Designing a minibinder for a RusA family endodeoxyribonuclease

The target is a RusA family crossover junction endodeoxyribonuclease from Gammaproteobacteria.

Target sequence: RHYISSKGTNYRKQVTDYIKQHNLDVKTTSRIKIVITANPPDKRQRDLDNLPKAVFDSLTHAEFWGDDSQIDDMRIRRGEKVAHGSLDIMIWELKNDS

Starting binder: EEPIREYRLRFQPEDGDGPRVRAEITIDDLSAADERRSAILSFELDRSFDPDDPDDVTALLAEALAALR

In silico complex, binder last:
């Protein structure tokens, strides 16, 4: 397992070099499963339904995948209240059927 | 269907002198028998966000995913 952390001005180069060296920058064409967990900072009422669009648009814009039509399985859930909140996004590339 | 690769993007705001978010990106190649094809990238971003605010989430993801390019 390789670990890269933020350390001054060379951080982006180290991340980019590692990604390219290990072919991790390949735009996926796989079928996708995605689970989004939002841990709120408080107990105020909040709508969850806007988060999937924000996440999918961001991933498409970053060219992580070609189109959100690649998603076969999606879940959005509200997790536990966590000081200051947190966001957890799990993405799986699924084996394609032939 | 069996997954062949797993990504985890975790974001947790932190207390401090200014707005800070710790981002952790984990990439795991599940089709490989060799664990060497796994990576963890950890960094901090100088911004805050509300995890339930789609505008904040959009901005956060755009900044974090740029680190993978």

However plausible they seem, all the structures and binding effects here are computed, not measured.

1. The starting binder is our first template, meaning the best design so far. Its third-strand L41 rests on target V15, and its helix residue L61 on target V55, S58 and I89. Would the L41→V + L61→A variant be expected to bind less well? Yes, weaker binding is predicted. V41 has no lasting contact, and A61 only grazes target S58. Both side chains are shorter, so lost hydrophobic packing is the likely cost.

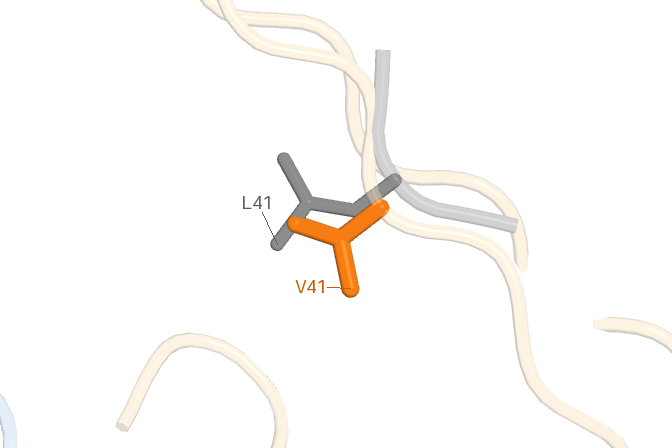
L41→V, with the old binder laid onto the new pose and the old side chain gray, the new orange; target residues, blue in close-ups, are too distant to appear. The close-ups each come from a single predicted structure, whose polar contacts are dashed; some don't hold up in repeat predictions, and the text doesn't count them.

2. Binder loop residue D15 lies against target H84. How would you characterise the impact of D15→S + L61→V on the bound state? Its predicted stability is about the same. S15 lets go of the target, while V61 packs against target S58 and L59. Valine perhaps keeps enough hydrophobic bulk to serve, and the aspartate's contact seems dispensable.

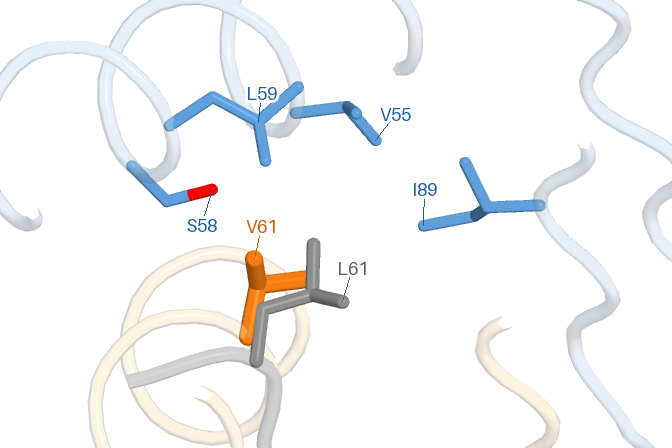
L61→V beside target V55, S58, L59 and I89.

3. In the binder's first strand, E6 lies on target M90 and W92 and hydrogen-bonds to the tryptophan. Is binding preserved, improved or reduced following E6→Q + L61→K? Greatly reduced, by prediction. Q6 keeps the glutamate's contacts, and K61 still reaches target V55 and I89. Suspicion falls on the lysine, since burying a charge among hydrophobic side chains is costly.

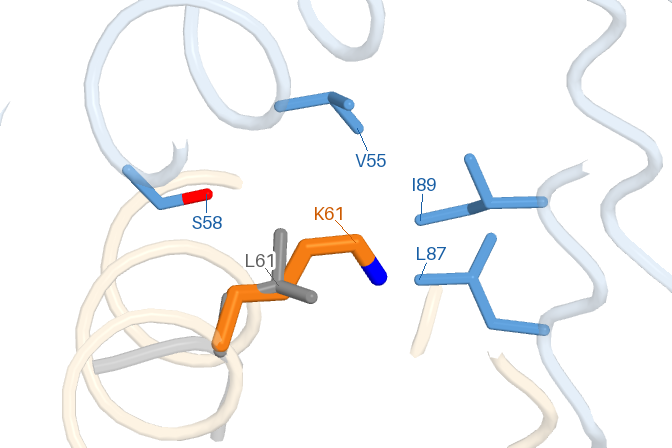
L61→K among target V55, S58, L87 and I89.

4. Also in the first strand, binder Y7 packs against target F64, I91 and E93, hydrogen-bonding to E93 and the I91 backbone, while P13 touches target H84. How does Y7→H + P13→A stack up against the template? Ahead of it in predicted binding, so both changes stay. H7 keeps those hydrogen bonds. A13 gains a backbone bond to target G85, and binder Q12 now bonds to the backbone of target A83 and G85. Alanine has the amide hydrogen that proline lacks, which plausibly extends the strand pairing, though histidine may also contribute.

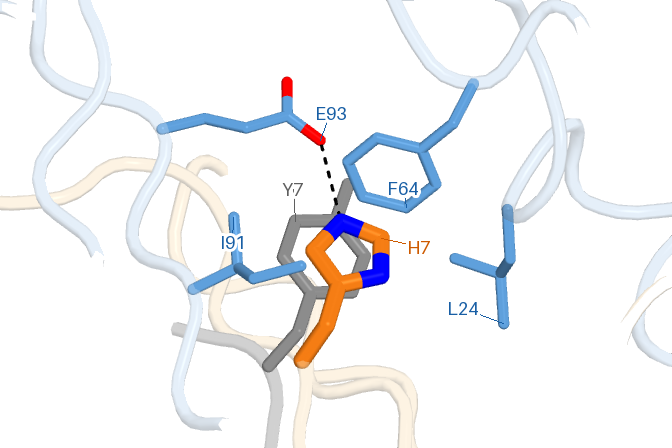
Y7→H near target L24, F64, I91 and E93.

5. At the binder's N-terminus, E1 skims target L94, and loop residue D50 forms a salt bridge with target R44. Is the E1→R + D50→E variant predicted to bind less well? No; better binding is expected, and this becomes the template. R1 settles against L94, whereas E50 only brushes target P41, R44 and R46. A positive charge may suit a terminus near target D72 and D97, but the two changes cannot be separated here.

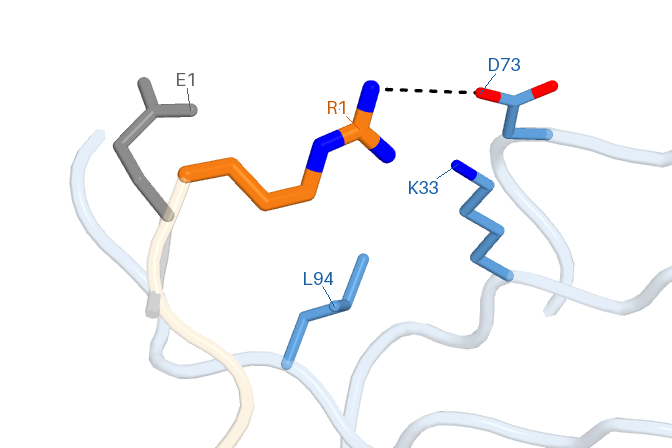
E1→R near target K33, D73 and L94.

6. Binder R1 now rests on target L94, and H7 on target F64 and I91. What do R1→E + H7→Y do to the bound state? They are predicted to destabilise it. Y7 recovers its packing on target E93, but E1 sits near the like charge of target D97, and binder R5 loses its salt bridge to E93. Repulsion is a reasonable explanation. Since both changes are reversions, at least one of R1 and H7 appears useful.

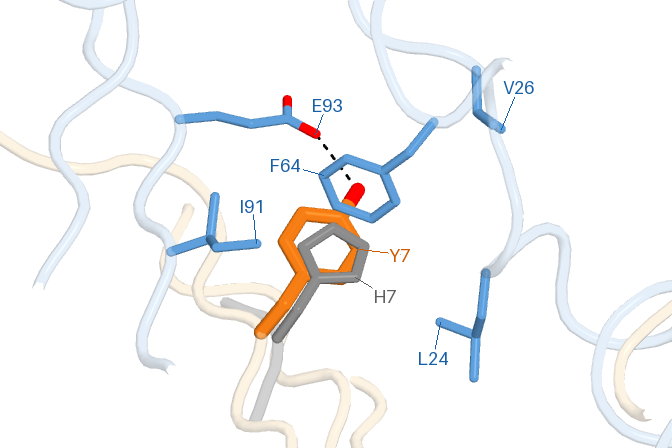
H7→Y beside target L24, V26, F64, I91 and E93.

7. In separate binder loops, P3 lies on target W92, and D52 packs against target R46 and forms a salt bridge with it. Is binding preserved, improved or reduced after P3→D + D52→V? The prediction is a severe reduction. No reliable bound arrangement emerges, so there are no new contacts to read. Losing the proline's fit against tryptophan could matter, as could losing the salt bridge.

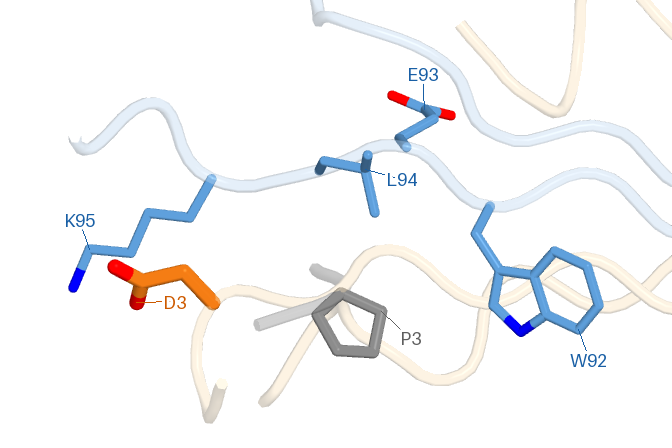
P3→D laid onto the earlier pose, beside target W92, E93, L94 and K95.

8. Binder R5 has a salt bridge to target E93 and a hydrogen bond to the target N23 backbone; third-strand I40 bonds through its backbone to target Y11. Where does R5→Q + I40→F stand against the template? Behind it in modelled binding. Q5 stays paired with E93 but loses the salt bridge and the N23 bond. F40 instead meets target H2, Y3 and I4, while binder contacts with target I19 disappear. Either the missing charge or the rearranged third strand could be responsible.

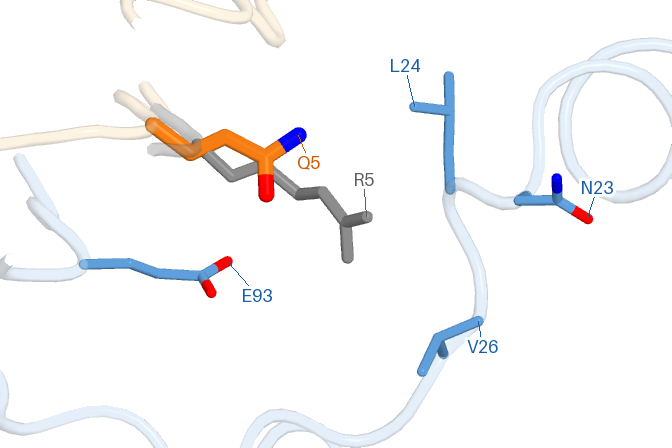
R5→Q near target N23, L24, V26 and E93.

9. Binder L41 now nestles against target Y11, R12 and V15, and P54, in the helix, touches target N50. Should the L41→V + P54→R variant be expected to bind less well? Yes, far weaker binding is expected. The binder shifts, V41 moves to target Y18, and R54 scarcely reaches target N50 and A54. Binder Q12 also loses its hydrogen bonds. V41 has now featured in two losses, which suggests it is too small, although it was never changed alone.

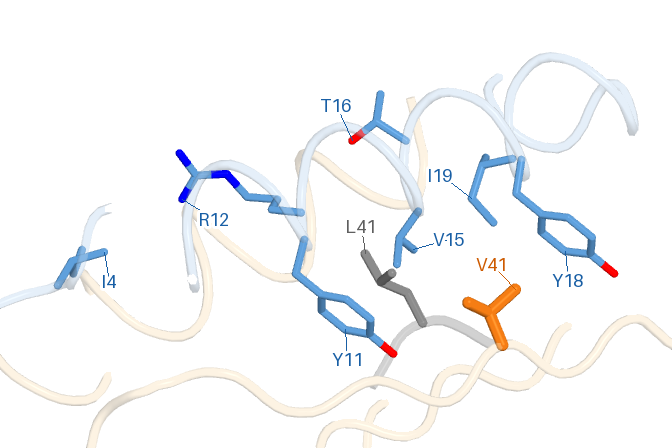
L41→V with target residues including Y11, R12, V15 and Y18.

10. Binder H7 hydrogen-bonds to target E93, and nearby L9 pairs through its backbone with target I89. How would you describe the effect of H7→M + L9→H on the bound state? It is destabilised in the prediction. Both backbone pairings survive, but M7 loses the E93 bond and the packing on target I91. H9 adds no contact and puts a polar ring near hydrophobic residues, which may also hurt.

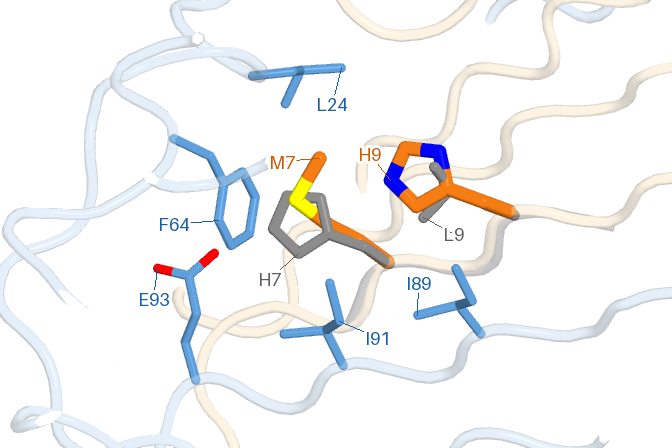
H7→M + L9→H near target L24, F64, I89, I91 and E93.

11. Binder R1 leans on target L94, while helix residue A67 has only glancing contact with target R12 and T16. Do R1→Y + A67→G preserve, improve or reduce binding? They reduce predicted binding. Y1 packs against target D72 and L94, and G67 remains peripheral. Tyrosine gives up the positive charge and glycine tends to loosen helices, so either could outweigh the added packing.

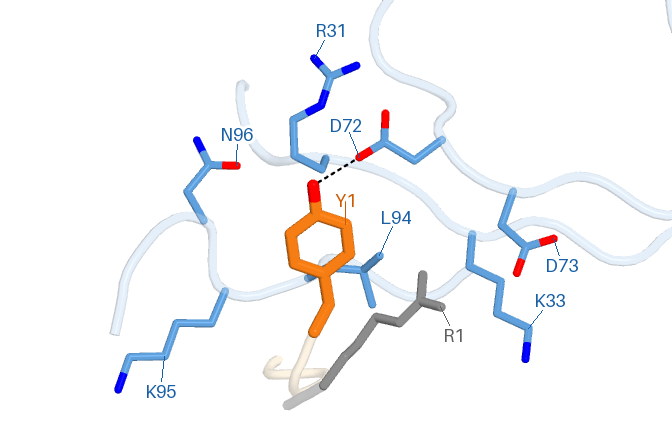
R1→Y with target residues including R31, D72, L94 and K95.

12. Binder E2 makes a backbone hydrogen bond with target K95, and third-strand R37 packs against and hydrogen-bonds to target H22. How does E2→Y + R37→T compare with the template? Its computed binding falls behind. Y2 adds packing on target K95 and D97, and T37 touches target Y18 and H22. However, the hydrogen bond to H22 goes, as do those from binder Q12. The new packing perhaps fails to repay these polar losses.

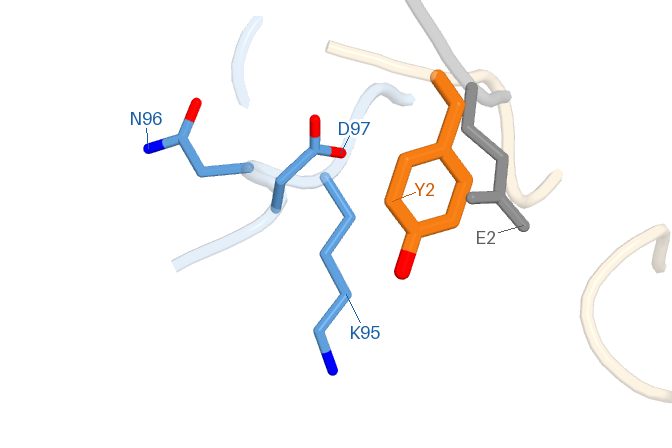
E2→Y beside target K95, N96 and D97.

13. In the binder's third strand, I40 has its backbone bond to target Y11, and E44 has no persistent partner. Is weaker binding to be expected from I40→L + E44→K? Yes, much weaker binding is predicted. L40 loses hold of the target, K44 just reaches target R12, and binder R5 and Q12 lose hydrogen bonds elsewhere. Leucine favors strands less than isoleucine does, and lysine may repel R12, but the contacts hardly explain so large a drop.

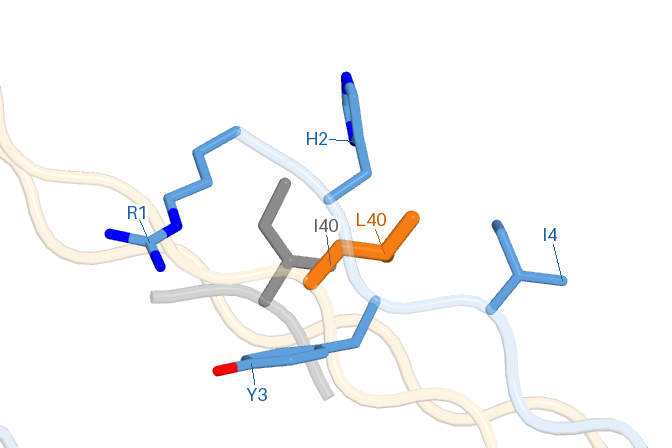
I40→L near target R1, H2, Y3 and I4.

14. On the same strand, binder S38 only grazes target Y18, and E44 remains unengaged. What is the impact of S38→M + E44→D on the bound state? It is predicted to be essentially unaltered. M38 grazes Y18 in turn, and D44 finds no partner. These positions probably lie too far toward the margin for such changes to register.

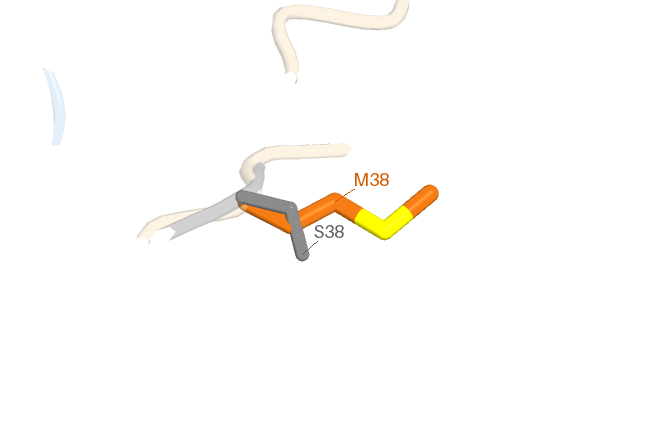
S38→M, with no target residue near enough to be drawn.

15. Binder F11, in the first strand, packs on target L87 and pairs with its backbone; R20, in the second, makes no regular target contact. Is binding preserved, improved or reduced following F11→L + R20→V? Preserved, according to the prediction. L11 keeps both interactions, and V20 stays clear of the target. Position 11 appears content with a sizeable hydrophobic side chain, aromatic or not.

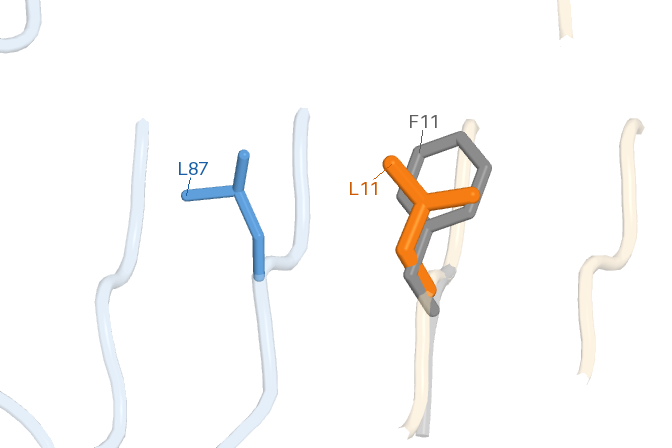
F11→L beside target L87.

16. Binder S42, in the third strand, brushes target I4 and Y11, and helix residue T58 brushes target A54 and S58. How does S42→R + T58→S measure up to the template? Roughly level in predicted binding. R42 gains a backbone bond to Y11, while the new serine keeps the threonine's faint contacts. An extra hydrogen bond at the edge may achieve little, since it replaces one to water.

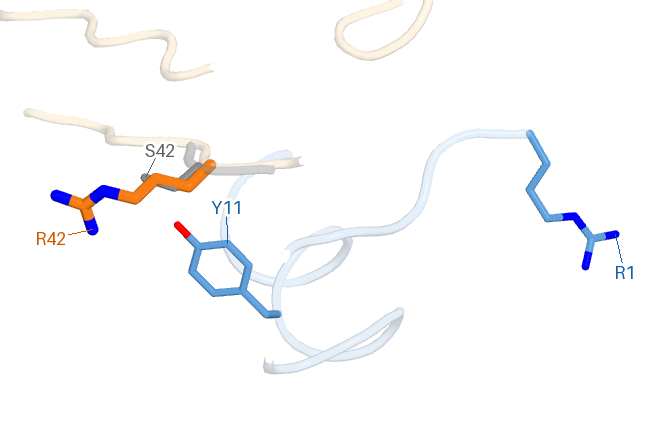
S42→R near target R1 and Y11.

17. Binder L9 offers only its backbone bond to target I89, and D52 holds its salt bridge to target R46. Would the L9→F + D52→F variant be predicted to bind less well? No; better binding is expected, and both changes enter the template. F9 keeps the bond and adds packing on target I91. F52 trades the salt bridge for a bed of target A38, P40, R46 and L48. Both rings plausibly bury more nonpolar surface, though neither can take sole credit. The earlier loss with V52 might reflect its smaller size or the accompanying P3→D.

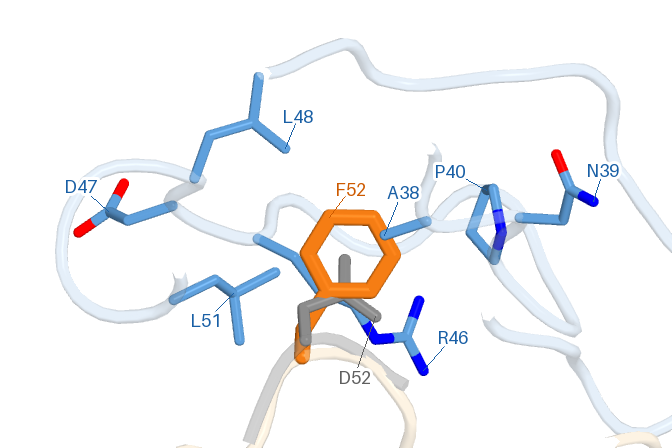
D52→F with target residues including A38, P40, R46 and L48.

18. In this template, binder L41 rests on target R12 and V15, and E44 skims target Y3 and I4. How would you characterise the bound state after L41→I + E44→D? About as stable as before, by prediction. I41 keeps only a light touch on V15, and D44 barely reaches R12. Isoleucine matches leucine's size and is tolerated despite the thinner contact, so packing alone does not explain the losses with valine.

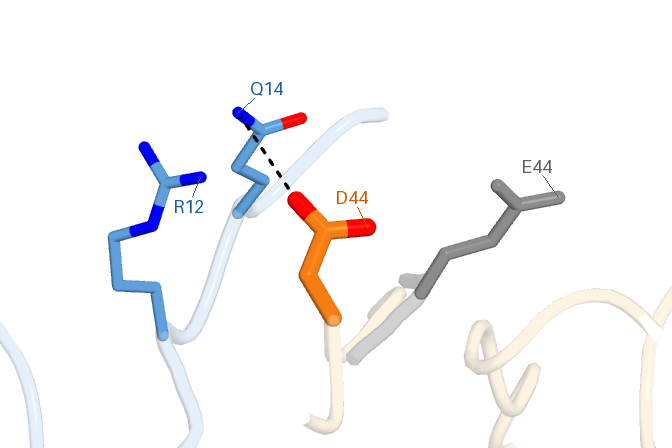
E44→D near target R12 and Q14, with the old binder laid onto the new pose.

19. Binder Q12 hydrogen-bonds to the backbone of target A83 and G85, and L61 still sits on target V55, S58 and I89. Is binding preserved, improved or reduced by Q12→Y + L61→M? Predicted binding is preserved, and the template stands. Y12 gives up those bonds and merely skirts target G85 and S86, while M61 packs against target S58, L59 and I89. Methionine seems an adequate hydrophobic substitute. The glutamine's bonds may be dispensable, which cautions against blaming them for earlier losses.

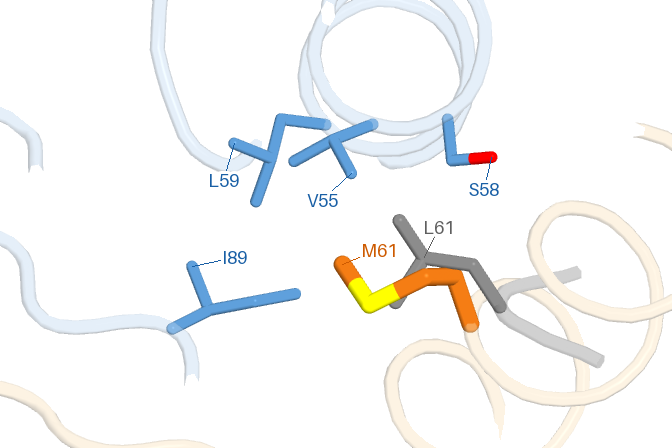
L61→M among target V55, S58, L59 and I89.

The best design overall comes from trial 17 and carries E1→R + Y7→H + L9→F + P13→A + D50→E + D52→F. It is predicted to bind far better than the starting binder, with a confidently modelled interface.

Final binder: REPIREHRFRFQAEDGDGPRVRAEITIDDLSAADERRSAILSFELDRSFEPFDPDDVTALLAEALAALR

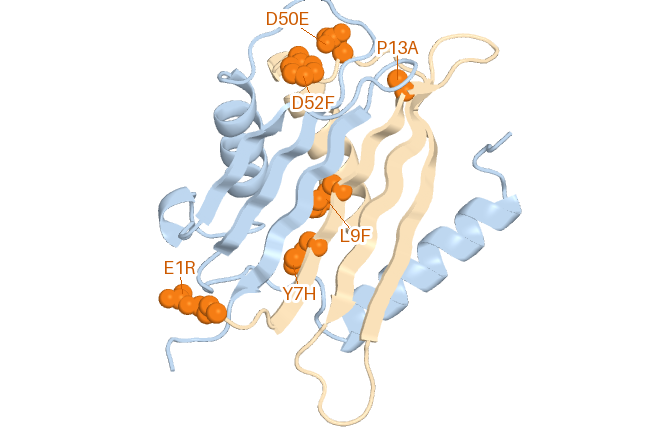
The final complex, with the target pale blue, the binder pale orange and the side chains that differ from the start as orange spheres.

So what does this target want? The predictions favor a binder strand that pairs, backbone to backbone, along target G85 to K95, with alanine in place of proline at binder position 13. Along it they favor R5 and H7 to engage target E93, phenylalanine at 9 against target I91, and phenylalanine or leucine at 11 against target L87. At the terminus they favor R1, which in the final model forms salt bridges with target D72 and D97.

Beyond that strand, they favor phenylalanine at binder position 52 against target A38, P40, R46 and L48. Position 61 suits leucine, methionine or valine near target S58, and position 41 suits leucine or isoleucine near target V15. Binder P3, R37, I40 and P54 are best kept, whereas positions 15, 20, 38, 42 and 58 tolerated the changes tried.

The predictions discourage lysine or alanine at binder position 61, valine at 41, histidine at 9, glutamate at 1, lysine at 44 and glycine at 67. Because changes always came in pairs, each of these preferences remains an inference.